User: The target is UPF0102 protein DB30_00396 from Myxococcota.

Target sequence: MSKHDTRKRGRAGEDQAAALLLERGLEILDRNVTCAGAELDLIARDGETIVFVEVRSRADDLRGHPLETIDARKRSRLRRGATGWLVQRDLWERVPVRFDVVTLVGEHIQWLQDAF

Starting nanobody, numbered sequentially: EVQLVESGGGLVQPGGSLRLSCAASGFTISTANIAWFRQAPGKEREGVSGISNAAGITYYADSVKGRFTISSDNAKNTVYLQMNSLRPEDTAVYYCARLLIIEIDGRVHPRPLYWGKGTLVTVSS

Predicted starting complex, target first:
Amino acid sequence: MSKHDTRKRGRAGEDQAAALLLERGLEILDRNVTCAGAELDLIARDGETIVFVEVRSRADDLRGHPLETIDARKRSRLRRGATGWLVQRDLWERVPVRFDVVTLVGEHIQWLQDAF
Amino acid sequence: EVQLVESGGGLVQPGGSLRLSCAASGFTISTANIAWFRQAPGKEREGVSGISNAAGITYYADSVKGRFTISSDNAKNTVYLQMNSLRPEDTAVYYCARLLIIEIDGRVHPRPLYWGKGTLVTVSS
């Protein structure tokens, strides 16, 4: 029990993001996958569009810091990872693609669609 | 254990005033989002007023603007709703709630996480 508790808060934020996506009609396709050296938090479908969702939390210091804006280097890695994920599934250049950000700060969830 | 306890409801004549209290325990209201909802018989529960202490923002439904005032006392861990110029259509059970704020592309969708048991306000001659 104690060892599993250290990861519950991070998963809780991601679970909240996933639940919000599902509630709004998106389908969750994958979670916490690594492609082309980039970790992809949530991958969903919104109609025809494949949505890559980055989940950020400004929760407590236990998860490390900072949960700042996504810099250009990380955006580039996420785009590379997304491309890899799509290629593996024969979807590259066959479906619309979008990058969303879900930010959790306390009891406030902000979902910014098409954020980068 | 998170609890919200409402008090201050009662019978009042039109034009009168009441002050509702929402005493919180198990969490600190200074960083929480707290709102009052009401439910009249046969109607859906509706938002009345809210306060986000962290953001320093208050909200009022159009039907109560200018008549109701929400406030908080962090030392007492209590949120208040001062209701003035009461009308018969204000008759309802009033509930205090702790909210999760969901914002999608700038549009806010509050979601109650915890509810109090409610306090009855009757406005009648």

Model: Every structure and effect discussed here comes from computation, and none is measured.

User: In the binder's CDR3, I102 rests against target L20, while E103 hydrogen-bonds to target H108 and pairs its backbone with I109 and W111. What does I102M/E103K do?

Model: It underperforms badly in silico, so the starting design stays the incumbent. No reliable binding mode emerges. Reversing a charge where CDR3 pairs with a target strand may be disruptive, but methionine could share the blame.

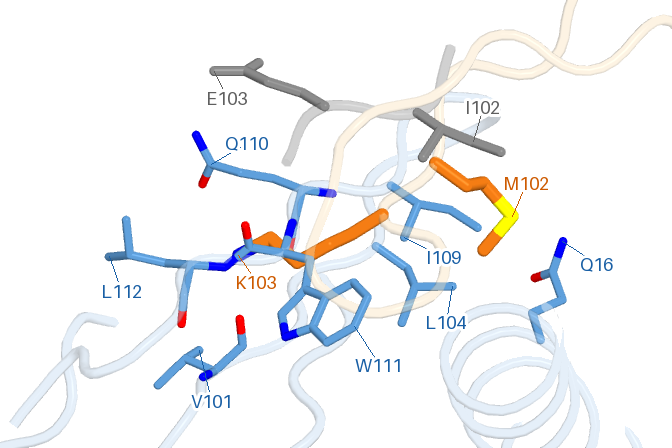
I102M/E103K overlaid on the earlier pose near target I109, Q110 and W111, with old side chains gray, new ones orange and target residues blue. Only one of the repeated predictions is pictured each time, with dashes for its possible hydrogen bonds; only those that persist from model to model count as bonds in the text.

User: What about A55Y/L99V? Binder A55, in CDR2, has no lasting contact, and L99, in CDR3, only grazes target E107.

Model: This mutant is predicted to boost binding and becomes the incumbent. Y55 reaches target L62, while V99 still just grazes E107. The large ring plausibly adds nonpolar contact beyond alanine's reach, though the substitutions are not tested separately.

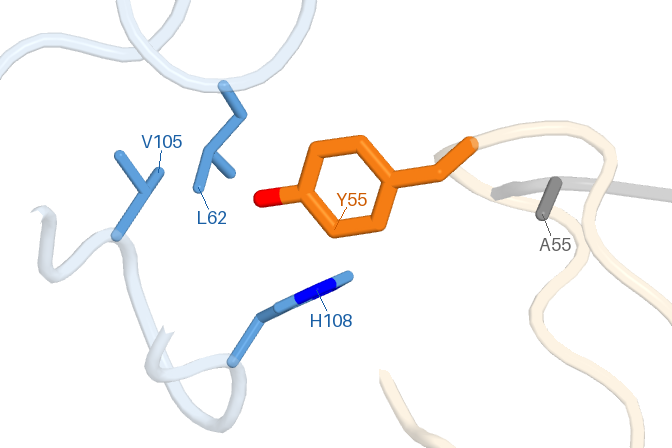
A55Y with target L62, V105 and H108.

User: Next is V99Q/I104F/R111K, all in CDR3. Binder V99 brushes target E107, I104 lies against target R24 and W111, and R111 forms a salt bridge with target E23.

Model: The mutant falls far short of the incumbent in silico. Its placement on the target is too uncertain to read contacts from, and any of the three substitutions could be responsible.

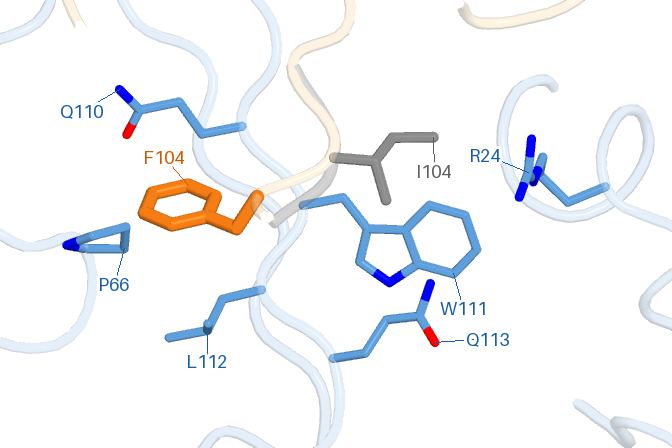
I104F with target R24, W111 and Q113.

User: How does N33P/Y55L/L113P fare? Binder N33, in CDR1, hydrogen-bonds to the backbone of target E107, Y55 touches target L62, and L113, in CDR3, leans on E107.

Model: It is predicted to diminish binding sharply, with no dependable docked structure. Proline lacks a backbone NH and restricts the chain, so two of them may distort the loops around target E107. The tyrosine ring is lost too.

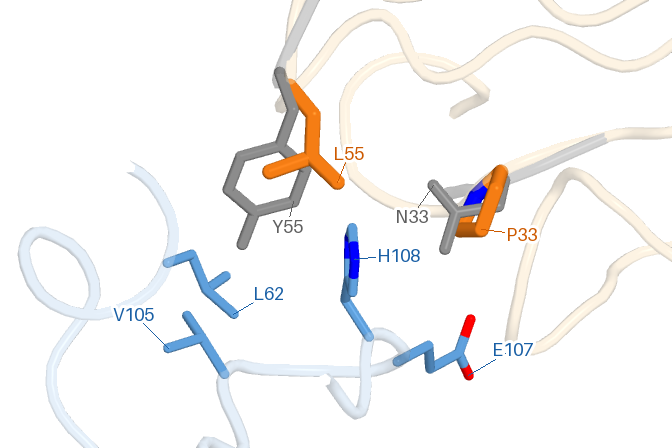
Y55L and N33P overlaid on the earlier pose, with target L62, V105, E107 and H108.

User: Suppose the binder keeps V99 and takes only I104F/R111K, changing the residues that meet target R24 and W111, and target E23.

Model: That also underperforms by a wide margin in silico and yields no convincing pose, so V99Q is not needed for the earlier failure. Phenylalanine may fit poorly where isoleucine sits, or lysine may replace arginine's broad charged group inadequately.

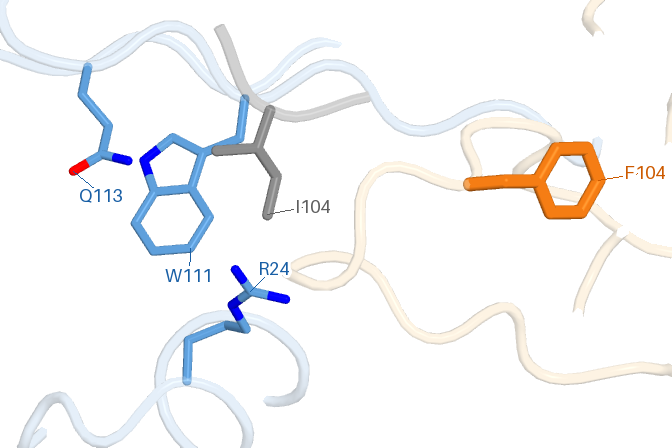
I104F overlaid on the earlier pose, with target R24, W111 and Q113.

User: And I101M/L113Y? Binder I101 pairs its backbone with target E107 and I109 and lies against H108, while L113 rests on E107.

Model: Binding is predicted to diminish. Yet M101 keeps the same contacts, and Y113 adds a hydrogen bond to target E107. Binder Y55 and E103 also gain hydrogen bonds, to the target's V105 backbone and Q110 respectively. The contacts do not explain the decline.

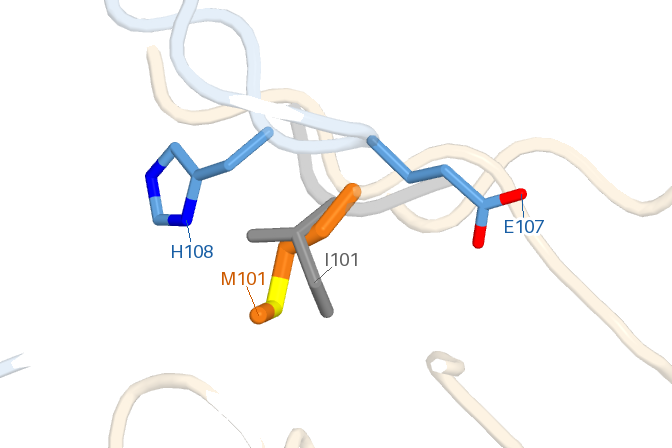
I101M with target E107 and H108.

User: Consider E103N/D105I. Binder E103 bonds to target H108 and to the I109 and W111 backbone. D105 pairs with the W111 backbone and hydrogen-bonds to that of target Q113.

Model: In silico it underperforms heavily, and the binder finds no well-defined position. Both acidic side chains along the paired strand are gone. Asparagine may be too short for glutamate's role, and isoleucine's side chain cannot hydrogen-bond.

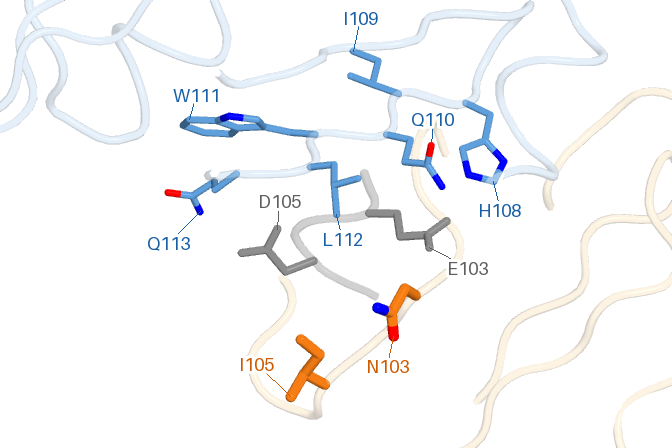
E103N/D105I overlaid on the earlier pose, with target H108, Q110, W111 and Q113.

User: What happens with N33A/L100V/D105Y? Binder N33 bonds to the backbone of target E107, L100 in CDR3 covers E107 and I109, and D105 holds target W111 and Q113.

Model: A large drop in binding is predicted. Y105 lies against target L112 and Q113 and still bonds to the Q113 backbone, but the pairing with W111 disappears. V100 retains only I109, binder L113 leaves E107, and A33 bonds to E107 through its own backbone. The paired segment probably loosens at both ends.

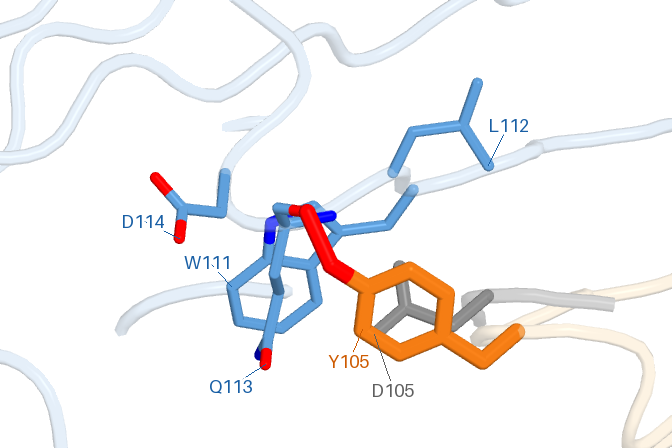
D105Y with target W111, L112, Q113 and D114.

User: How about E103T/I104W? Binder E103 lies along target H108 through W111, and I104 sits against target R24 and W111.

Model: The mutant underperforms severely in silico, leaving no trustworthy pose. Both aromatic replacements at binder position 104 have now appeared in failing mutants, which suggests limited room, although threonine's shorter reach at 103 could also account for this result.

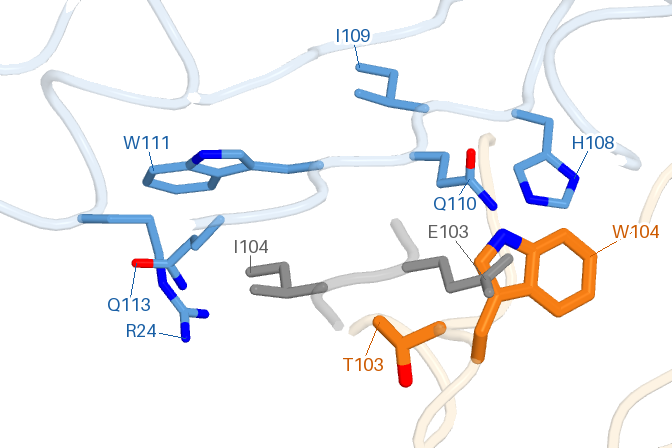
I104W/E103T overlaid on the earlier pose, with target R24, H108, Q110 and W111.

User: Take I101T/H109Y, both in CDR3. Binder I101 pairs with target E107 and I109 and touches H108, whereas binder H109 has no persistent contact.

Model: It outperforms the incumbent in silico and replaces it. T101 preserves the backbone pairing and H108 contact, Y109 skims target R24, and binder Y55 now lies against target V105. Threonine keeps isoleucine's strand-favoring beta branch, which methionine lacks, and adds polarity beside the histidine. That may help, but Y109 could contribute too.

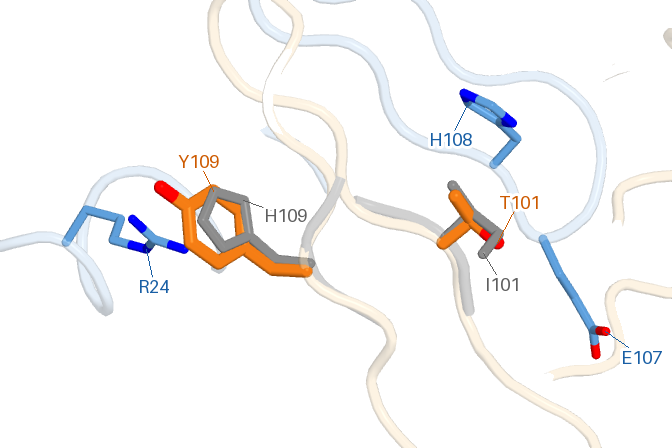
I101T/H109Y with target R24, E107 and H108.

User: What of N33S/A54G? Binder N33 hydrogen-bonds to the backbone of target E107, and A54, in CDR2, makes no regular contact.

Model: Predicted binding is essentially unchanged, so the incumbent stays. S33 keeps that bond and adds one from its own backbone to E107. G54 brushes target V105, and binder Y55 reaches target L67. Serine seems an adequate substitute, but these additions bring no net gain.

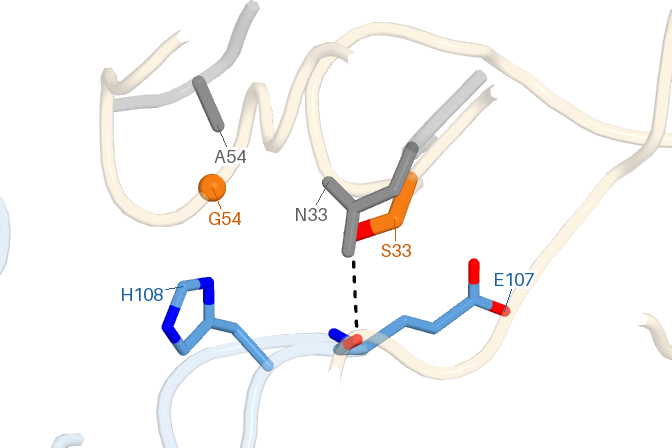
N33S/A54G with target E107 and H108.

User: Then R98L/L113F? Binder R98, in CDR3, forms a salt bridge with target E107, which binder L113 now only grazes.

Model: This pair is predicted to diminish binding. Neither new side chain keeps a stable contact with the target. Losing the positive partner for E107 is the likeliest cause, though an aromatic at binder position 113 also features in the weaker I101M/L113Y mutant.

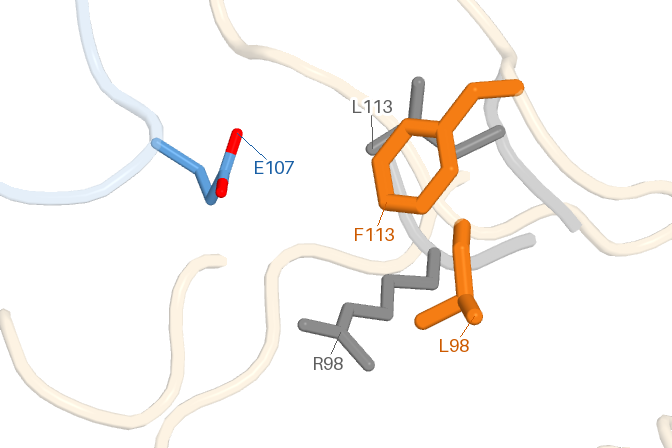
R98L/L113F with target E107.

User: How does N33S/N53L/I57K compare? Binder N33 bonds to the target E107 backbone. In CDR2, N53 has no consistent contact and I57 just brushes target H108.

Model: It outperforms in silico and becomes the incumbent. S33 makes both hydrogen bonds to target E107 and nestles against it. K57 and binder S52 lie against target H108, and Y55 hydrogen-bonds to target Q110. L53 stays off the target. Since N33S brings no gain alongside A54G, the CDR2 substitutions may matter more, perhaps by settling that loop around H108.

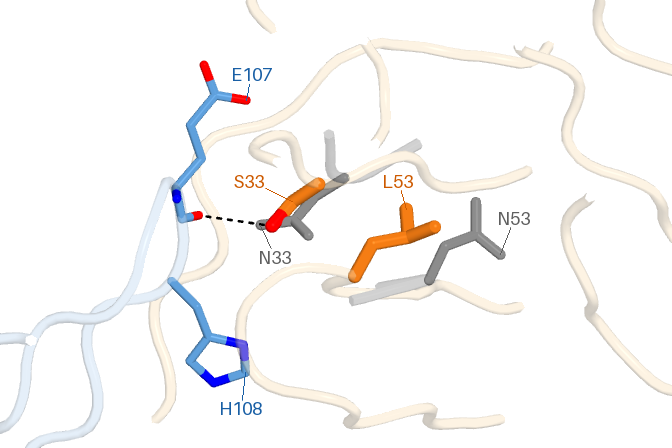
N33S and N53L with target E107 and H108.

User: What does A54F/R111N do? Binder A54 lightly touches target V105 and G106, and R111 has its salt bridge to target E23.

Model: The mutant underperforms in silico. F54 settles against target V105, but N111 makes no lasting contact. Short, neutral asparagine cannot replace the salt bridge, and any added nonpolar contact apparently fails to compensate.

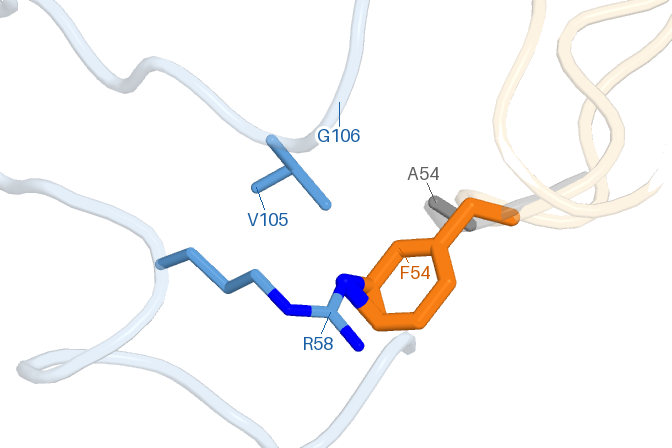
A54F with target R58, V105 and G106.

User: And A32Y/I102M/D105I? Binder A32, in CDR1, grazes target E107, I102 rests on target L20, and D105 bonds to target W111 and Q113.

Model: It is predicted to diminish binding greatly, and no credible complex forms. I102M and D105I each recur from earlier failures, making both suspects, but neither is tested alone and the bulky Y32 may also interfere.

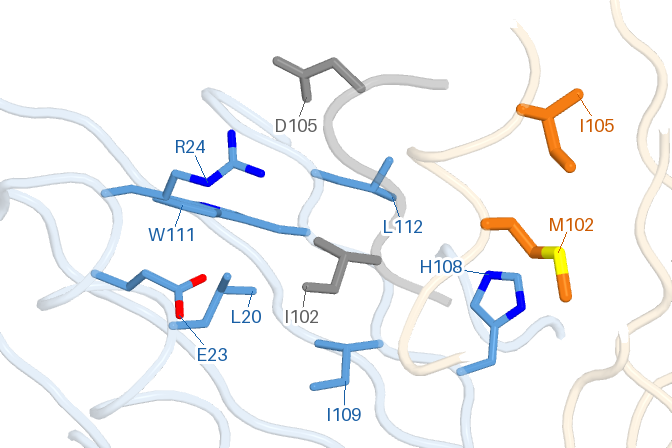
D105I and I102M overlaid on the earlier pose, with target L20, E23, R24 and W111.

User: What about Y55L/V99S/I102R? Binder Y55 now contacts target L67, V105 and H108 and hydrogen-bonds to Q110. V99 brushes target E107, and I102 meets L20.

Model: It underperforms the incumbent in silico. L55 keeps target V105 and H108 but loses L67 and Q110, and S99 has no steady contact. R102 trades L20 for a salt bridge with target E23, while binder R111 loses its own bridge and L100 leaves target I109. The new arginine seems merely to take over an existing interaction at the cost of hydrophobic contact.

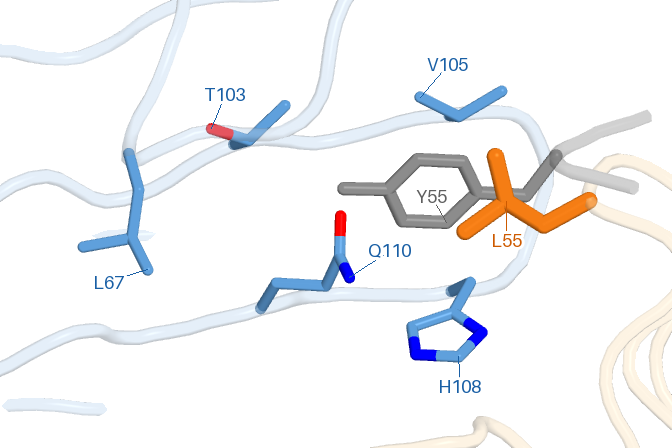
Y55L with target L67, V105, H108 and Q110.

User: How does A32I/S33N/Y55N fare? Binder A32 grazes target E107, S33 sits against it with hydrogen bonds, and Y55 spans target L67, V105, H108 and Q110.

Model: A steep loss of binding is predicted. I32 presses on target E107 and N33 retains the hydrogen bonds, but N55 touches target R63 instead of tyrosine's partners, and binder S52 loses H108. Because earlier incumbents tolerate N33, losing the ring is a likelier cause, though I32 may contribute.

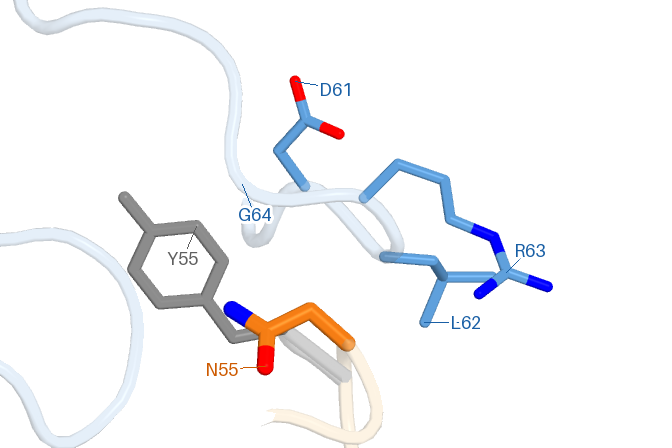
Y55N with target D61, L62, R63 and G64, the old binder overlaid on the new pose.

User: Which design is best overall?

Model: The incumbent carrying N33S/N53L/A55Y/I57K/L99V/I101T/H109Y far outperforms the starting design in silico, and its interface is predicted with confidence.

Its sequence is: EVQLVESGGGLVQPGGSLRLSCAASGFTISTASIAWFRQAPGKEREGVSGISLAYGKTYYADSVKGRFTISSDNAKNTVYLQMNSLRPEDTAVYYCARVLTIEIDGRVYPRPLYWGKGTLVTVSS

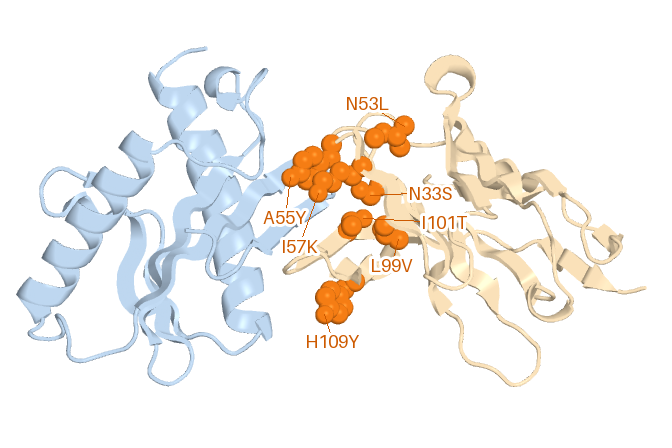
The final complex, with the target pale blue, the binder pale orange and side chains that differ from the start as orange spheres.

User: What does this target want from a binder?

Model: The predictions favor a CDR3 that pairs its backbone with target E107, I109 and W111 through binder positions 101, 103 and 105. They favor a beta-branched residue such as threonine at 101, glutamate at 103 to bond with target H108 and Q110, and aspartate at 105 for Q113. Between these, aliphatic side chains suit the binder: L100 against target I109, I102 against L20, and I104 against R24 and W111. Binder arginines at 98 and 111 supply salt bridges to target E107 and E23.

Outside CDR3, the favored binder has a small polar residue at 33 beside target E107, S52 and K57 against H108, and tyrosine at 55, whose ring covers L67 and V105 while the residue also hydrogen-bonds to Q110.

The predictions disfavor mutants that remove the binder's acids at 103 and 105 or either arginine, replace I102, put aromatics at 104 or 113, shrink Y55, or introduce prolines at 33 and 113. These substitutions all come in combinations, so each individual preference remains an inference.